# Shaping a nanobody against a Croceicoccus ATP-binding protein

The target is an ATP-binding protein from Croceicoccus, possibly a single domain of it: MPSRSDPFIRVPANLEAVRDLAAWAQGACSDAGVADDIALELELALVEAATNIVVHAMPGDGNADAVGEITCTAHFTADAVRFTLNDDGAPAPAGTFTTATTPADPLAETGRGMAILQLCIDELEYSRANGRNRLELRRRLPAR

The starting nanobody, numbered sequentially along its chain: EVQLVESGGGLVQAGGSLRLSCVASGITVKHSVLAWYRQPPGNERDWVATILQDKTLYADSVKGRFTVSRDNAKNTLYLQMNSLEPEDTATYYCWDYFHDIWGQGTLVTVSS

Predicted complex (target, then binder):
């Protein structure tokens, strides 16, 4: 359960809803006083992580009525932020969230999304338990 | 209308240097997330480098030899290629993340 003080969102696991997640993240960063350039980097990282969840983890293409959900909690401290994404989709393929080297397809693109994550996030941690995926993104924030 | 136009390709000897340009219109390169890709003859398009704000990430095959930069006054993205090898022969493309738009490419041929 997310902390009652921590910002939280639940969205359907589809590409349209990733925009709602992005807008929520921008608001959470703004409310926490995160500098605009860092907030953009965090937003982009969340978009790429959530897009990966939608494309690779959710059983969307065989059942038009089956809609999974993504939840995200943000936890801000004086010197860091942690975003925790959860979903109940299929396990991420091995290597999905490791340091990218390039696959061949720029349109489908793990190299494209992983470049964004590598540029924007200090630590990325994936785990699976009890039929749920958990993806944690951590970034150090500069002193005020 | 967003448009990217690459230039600066040509024939160069191994060990040589070349600078590619990508002139943008309809976007501002300062505020864009931009990348260079390349497509060797008969092969798939490969990622080369991405620039986001002041941060740049490079493919392992080009680290230390290639440098991405911007000239905001000219609204242009550059790729400086040093220590060129025949394996760098490819059509080079710039790409804009936000609009998912590619340029038409510029051919670089590196001869022995």
């Amino acid at each position: 359960m997310p902390s009652r003080s921590d910002p939280f969102i639940r969205v359907p696991a589809n590409l349209e809803a990733v925009r709602d997640l992005a807008a929520w993240a921008q608001g959470a960063c703004s409310d926490a006083g995160v500098a605009d350039d860092i907030a953009l980097e965090l937003e982009l990282a969340l978009v790429e992580a959530a897009t990966n969840i939608v494309v690779h983890a959710m059983p969307g293409d065989g059942n038009a009525d089956a809609v999974g959900e993504i939840t995200c909690t943000a936890h801000f401290t004086a010197d860091a932020v942690r975003f925790t994404l959860n979903d109940d989709g299929a396990p991420a393929p091995a290597g999905t969230f490791t340091t990218a080297t390039t696959p061949a397809d720029p349109l489908a693109e793990t190299g494209r999304g992983m470049a964004i994550l590598q540029l924007c996030i200090d630590e990325l941690e994936y785990s699976r338990a009890n039929g749920r995926n958990r993806l944690e993104l951590r970034r150090r924030l500069p002193a005020r | 209308e967003v448009q990217l136009v690459e230039s600066g390709g040509g024939l160069v000897q191994a060990g040589g240097s070349l600078r590619l340009s990508c002139v943008a219109s309809g976007i501002t390169v300062k505020h864009s997330v931009l990348a260079w890709y390349r497509q060797p003859p008969g092969n798939e398009r490969d990622w080369v480098a991405t620039i986001l704000q002041d941060k740049t990430l490079y493919a392992d095959s080009v680290k230390g030899r290639f440098t991405v930069s911007r000239d905001n006054a000219k609204n242009t993205l550059y790729l400086q290629m040093n220590s060129l090898e025949p394996e760098d022969t490819a059509t080079y493309y710039c790409w804009d993340y936000f609009h998912d738009i590619w340029g038409q490419g510029t051919l670089v041929t590196v001869s022995s």

All structures and binding effects here are computed predictions, not measurements.

## The loops facing the target's helices

True or false: V33H+T50D+Y97G is predicted to favor binding over the starting design? The binder's V33 in CDR1 grazes target L44 and I116, T50 in CDR2 rests on target L119, and Y97 in CDR3 hydrogen-bonds to target E48. False; it strongly disfavors it, and no reliable pose emerges. Losing a ring while putting polar groups beside hydrophobic residues is a plausible cause.

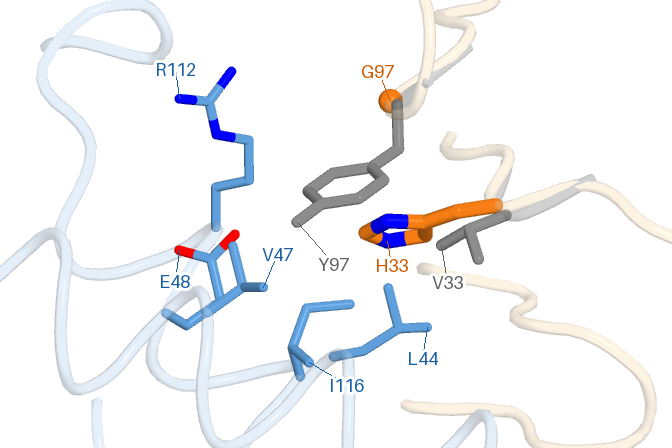
Y97G and V33H overlaid on the earlier pose near target L44, E48 and I116, with old side chains gray, new ones orange and target residues blue. In every panel, a dashed line is a polar contact in that particular model; only those that persist from model to model count as bonds in the text.

Is L52Y+L57I expected to bind worse? In CDR2, L52 touches target E41, while L57 lies across target A115, Q118 and L119. Yes, far worse, with no convincing placement. Tyrosine may be too bulky, though isoleucine could share the blame.

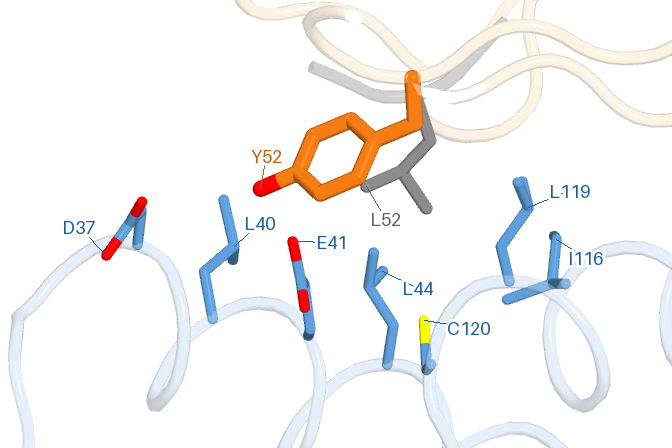
L52Y near target E41, L44 and L119.

How would L52I+L57F+Y97D change predicted engagement? It replaces the same leucines and the tyrosine bonded to target E48. It weakens engagement sharply, leaving the pose uncertain. Repulsion between aspartate and E48 is one possible explanation.

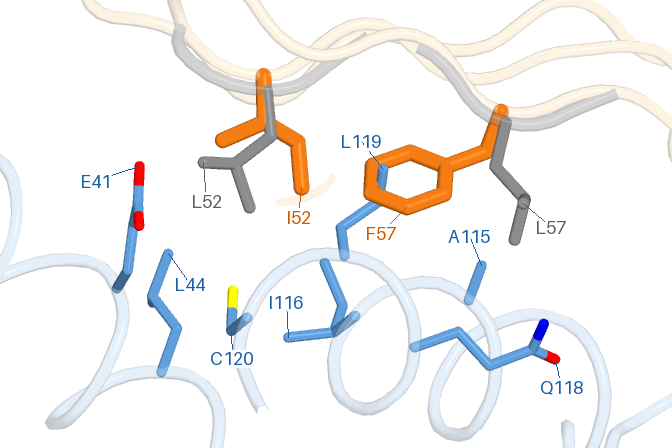
L52I and L57F overlaid on the earlier pose near target E41, A115 and L119.

## The CDR3 aromatics

True or false: W95L+F98L would favor binding in the model? W95 leans on target R112, and F98 on target L44. False; it heavily disfavors it, and the binder finds no dependable position. Leucine probably cannot replace the broad face of a ring at one or both sites.

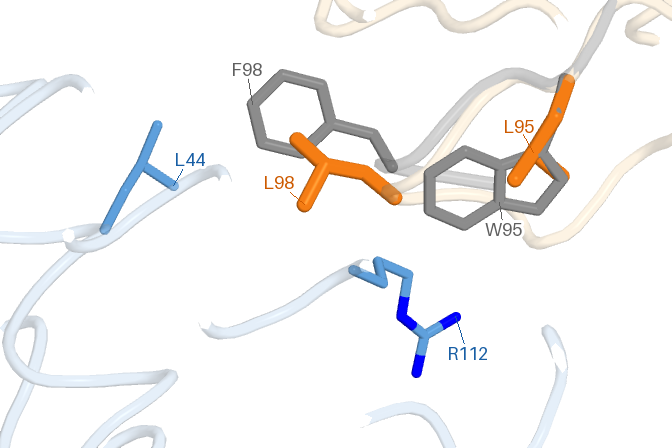
W95L and F98L overlaid on the earlier pose near target R112 and L44.

Is W95Y+Y97F, which keeps both sites aromatic, predicted to bind worse? The original rings meet target R112 and E48, respectively. Yes, worse, again without a trustworthy pose. Tyrosine may cover R112 less well than tryptophan, but the mutations are not separated.

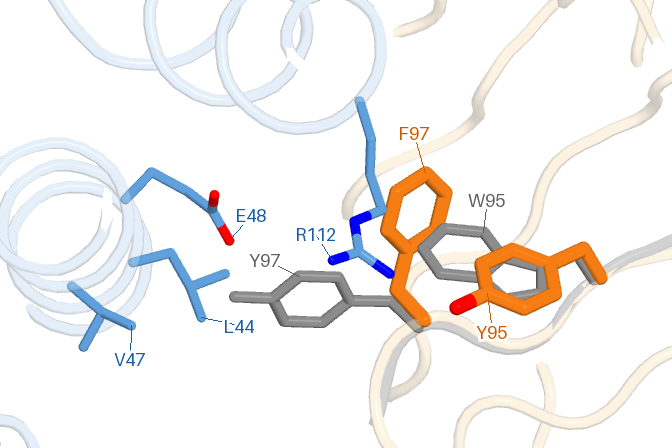
W95Y and Y97F overlaid on the earlier pose near target R112 and E48.

## CDR2 along target L119

How would T56M+L57I alter modelled engagement? T56 only brushes target L119, while L57 spans target A115, Q118 and L119. It weakens engagement. M56 stays peripheral, and I57 keeps Q118 and L119 but leaves A115. Isoleucine's branch near the backbone may fit awkwardly, though the contacts do not settle it.

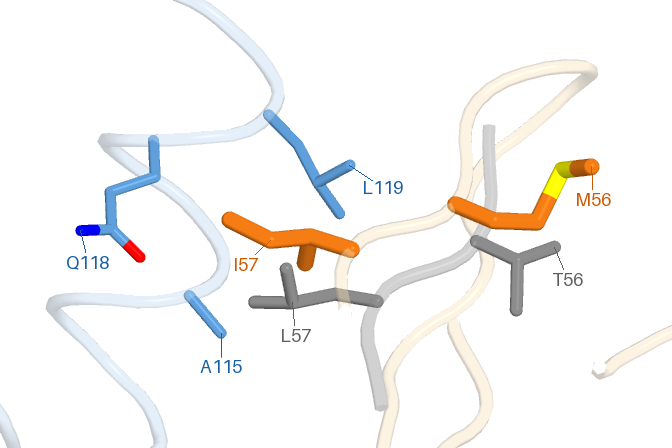
L57I and T56M beside target A115, Q118 and L119.

True or false: L52Y+K55R+F98L should favor predicted binding? L52 touches target E41, K55 forms a salt bridge with it and rests on target L119, and F98 meets target L44. False; it greatly disfavors it, with no credible pose. Arginine preserves the charge, so altered shape is the likelier problem.

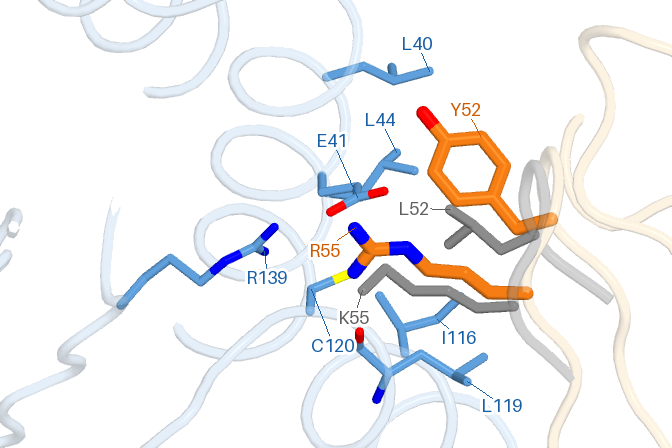
L52Y and K55R overlaid on the earlier pose near target E41, L119 and R139.

Is H31D+L57A going to bind worse in the prediction? H31 in CDR1 makes no lasting target contact, whereas L57 covers target A115, Q118 and L119. No, better, and this becomes the best design so far. D31 remains out of contact, A57 keeps only L119, and the binder's D60 now reaches target T101. A smaller residue at 57 may let the surfaces settle together, although D31 could contribute.

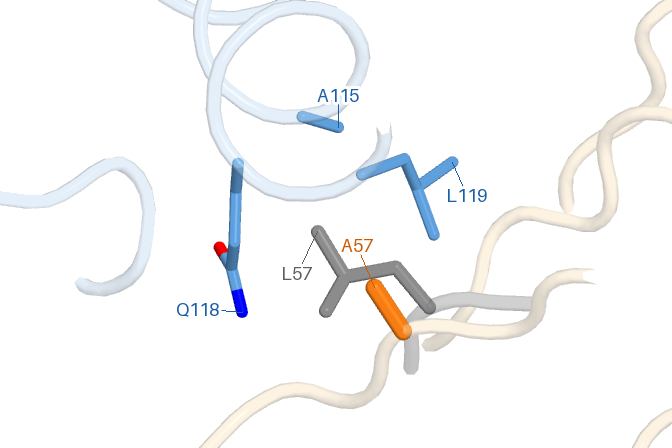
L57A beside target A115, Q118 and L119.

How would K55P+A57R change that design's computed engagement? K55 touches target E41 and L119, and A57 also meets L119. It weakens engagement severely, and no pose is well supported. Proline removes a charge and constrains the backbone, while arginine may crowd position 57.

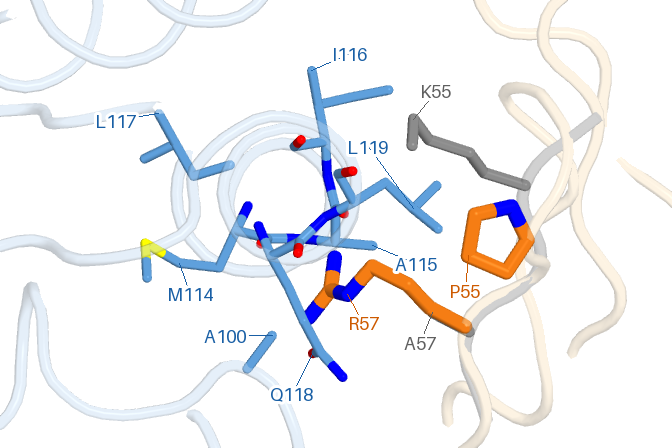
A57R and K55P overlaid on the earlier pose near target A115, Q118 and L119.

## Around target E41, L44 and E48

True or false: Y97R+F98V is expected to favor binding? Both rings touch target L44, and Y97 also hydrogen-bonds to target E48. False; it disfavors it by a wide margin, with no settled pose. Arginine could pair with E48 in principle, but that apparently cannot make up for losing the rings.

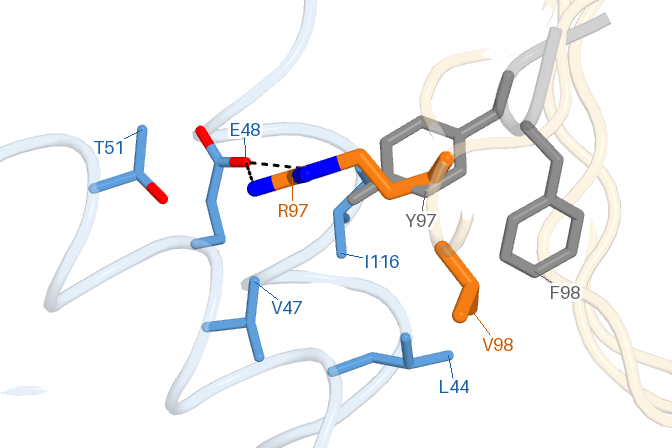
Y97R and F98V near target L44, V47 and E48.

Is L52V+T56I predicted to bind worse? L52 now contacts target E41 and L119, and T56 skims L119. No, better, so both mutations join H31D+L57A in the best design so far. V52 keeps L119, I56 stays marginal, and the binder's D60 leaves target T101. The binder's K55 regains its salt bridge to target E41 and hydrogen-bonds to the L119 backbone, while its V33 meets target I116. The shorter valine may make room for this closer fit.

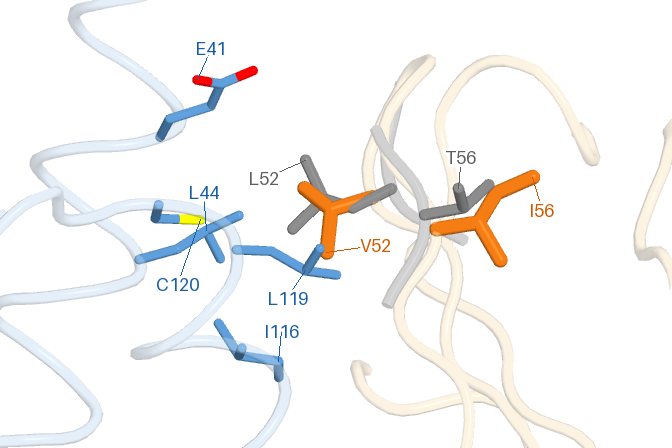
L52V and T56I near target E41, I116 and L119.

How would Q53N+A59S affect modelled engagement? In CDR2, Q53 hydrogen-bonds to target E41 and the backbone of target D37, while A59 grazes target T102. It weakens engagement. N53 keeps those bonds, but S59 has no stable contact. The binder's V33 also loses target I116, and its R45 and W102 lose target L107. The local contacts do not explain these wider losses.

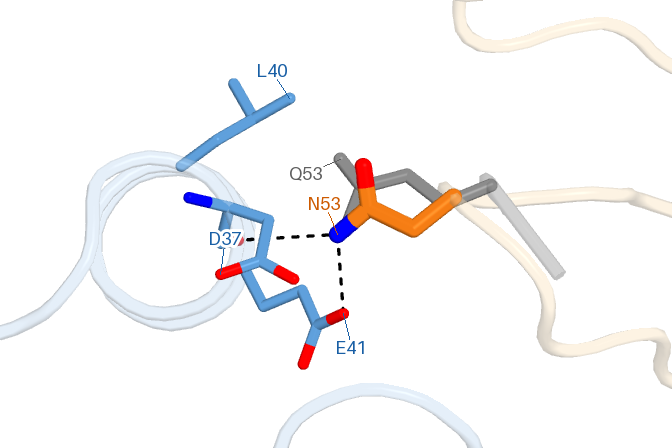
Q53N beside target D37, L40 and E41.

True or false: V52L+Q53L would favor computed binding over the best design so far? V52 rests on target L119, and Q53 bonds to target D37 and E41. False; it strongly disfavors it, and the placement becomes unreliable. Earlier designs tolerated L52, so suspicion falls on L53, whose side chain cannot hydrogen-bond.

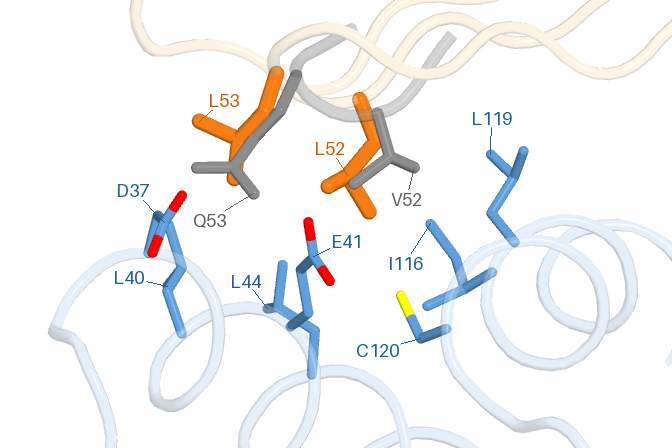
V52L and Q53L near target D37, E41 and L119.

Is Y97S+F98W expected to bind worse? Y97 contacts target L44, E48 and I116, hydrogen-bonding to E48, and F98 touches L44. Yes, far worse. S97 barely reaches E48 and I116, and W98 makes no lasting contact, although the binder's Q53 picks up target L40. Serine seems too small to cover this patch, and the larger neighboring ring does not compensate.

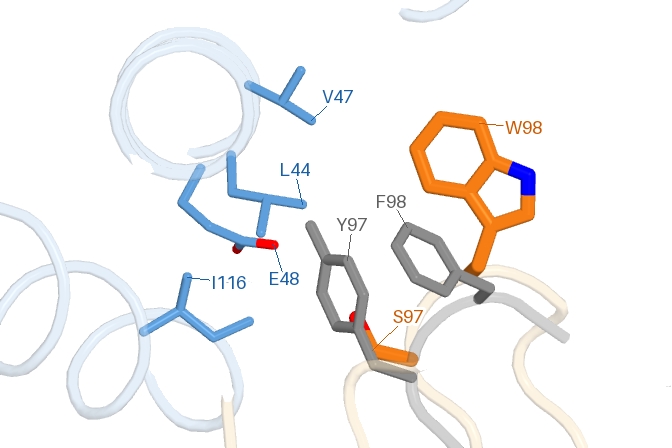
Y97S and F98W near target L44, E48 and I116.

## The hydrophobic middle and its charged rim

How would V33M+T50V+Y97M change predicted engagement? V33 touches target I116, T50 meets target A115 and L119, and Y97 spans target L44, E48 and I116. It weakens engagement greatly. The pose shifts, bringing M33 to target L40 and L44 and V50 to target R112 and I116, while M97 only skims I116. The binder's F98 loses L44, and its D100 loses a salt bridge to R112. The new greasy contacts apparently cannot offset CDR3's loosened hold.

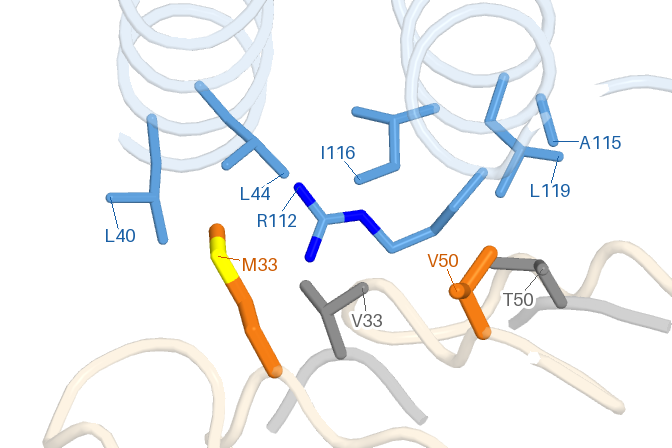
T50V and V33M near target L40, L44, R112 and I116.

True or false: V52F+K55Y+Y97S is predicted to favor binding? V52 touches target L119, K55 bonds to target E41 and the L119 backbone, and Y97 covers target L44, E48 and I116. False; it sharply disfavors it, with no believable pose. Crowding in CDR2, the missing charge and the lost ring could all contribute.

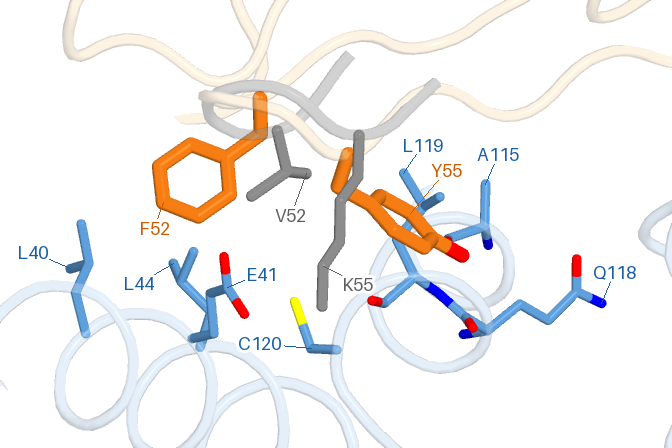
K55Y and V52F overlaid on the earlier pose near target E41, L44 and L119.

Is Q53E+D100E going to bind worse in the model? Q53 hydrogen-bonds to target D37 and E41, and D100 in CDR3 pairs with target R112. Yes, far worse. The pose moves, E53 sits against both acids without the hydrogen bonds, and E100 pairs with target R19 instead. The binder's W95 also loses R112. Charge repulsion at 53 is a likely contributor.

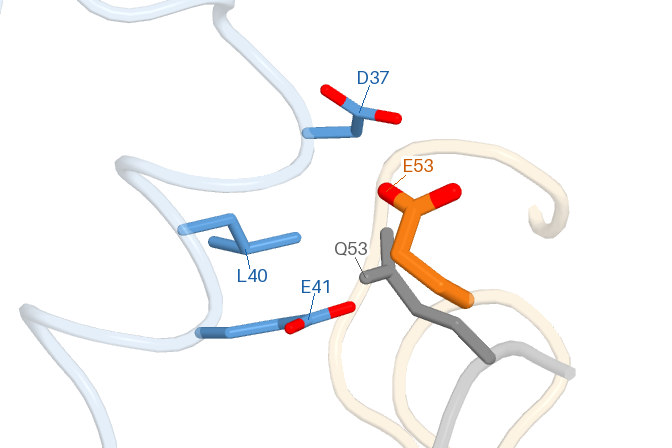
Q53E beside target D37, L40 and E41.

How would Q53N+Y97F+H99Q change computed engagement? Q53 bonds to target D37 and E41, Y97 covers target L44, E48 and I116, and H99 has no persistent contact. It strengthens engagement, and all three mutations are kept. In a shifted pose, N53 retains the hydrogen bonds, F97 lies against target L44, V47 and E48, and Q99 stays out of contact. The binder's V33 trades I116 for target L40, and its framework Y37 and W47 engage target R112. The new seating may explain the gain, but no single mutation can claim it: Q53N and Y97F each fared worse with other partners.

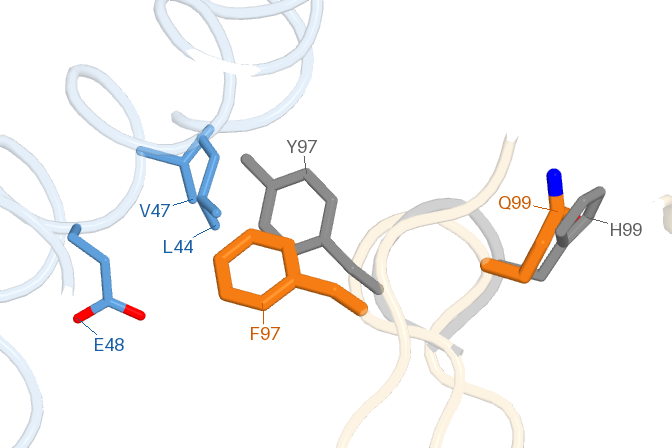
Y97F and H99Q near target L44, V47 and E48, with the old binder overlaid on the new pose.

## What this target wants

The best design overall carries H31D+L52V+Q53N+T56I+L57A+Y97F+H99Q. It has a confidently modelled interface and is predicted to bind far better than the start.

Its sequence is: EVQLVESGGGLVQAGGSLRLSCVASGITVKDSVLAWYRQPPGNERDWVATIVNDKIAYADSVKGRFTVSRDNAKNTLYLQMNSLEPEDTATYYCWDFFQDIWGQGTLVTVSS

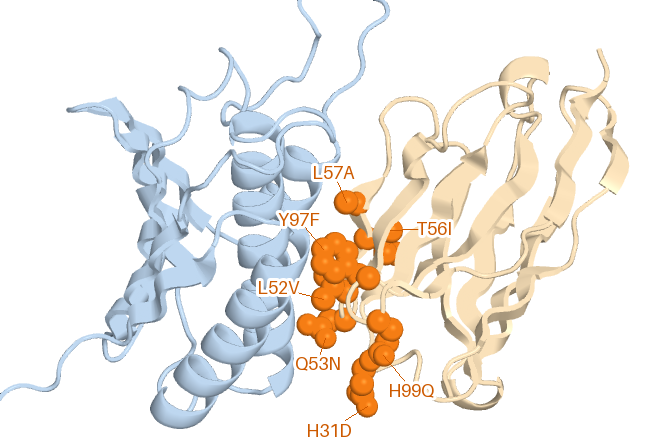
The final complex, with the target pale blue, the binder pale orange and side chains that differ from the start as orange spheres.

The predictions favor hydrophobic cover for the target's L40, L44 and V47, supplied by compact valines at binder positions 33 and 52 and phenylalanines at 97 and 98. The ring at 97 appears to matter more than its hydroxyl, since every variant without a ring there fares far worse.

At the acidic edge, they favor a neutral amide at binder position 53, hydrogen-bonding to target E41 and the D37 backbone. Lysine at 55 suits the same region, pairing with E41 and bonding to the target's L119 backbone despite the nearby positive charge of target R139.

Along the target's R112–L119 stretch, the favored design uses small residues, with binder T50 against I116 and A57 against A115. Its framework helps too: Y37 and W47 meet target R112, and D60 hydrogen-bonds to the target's T110 backbone. Binder positions 31, 56 and 99 make little direct contact.

The predictions argue against large rings at binder position 52, bulk at 57, an acid or a hydrophobe at 53, and replacing K55, W95 or F98. Every round combines mutations, so these preferences are inferences and may depend on the neighboring residues.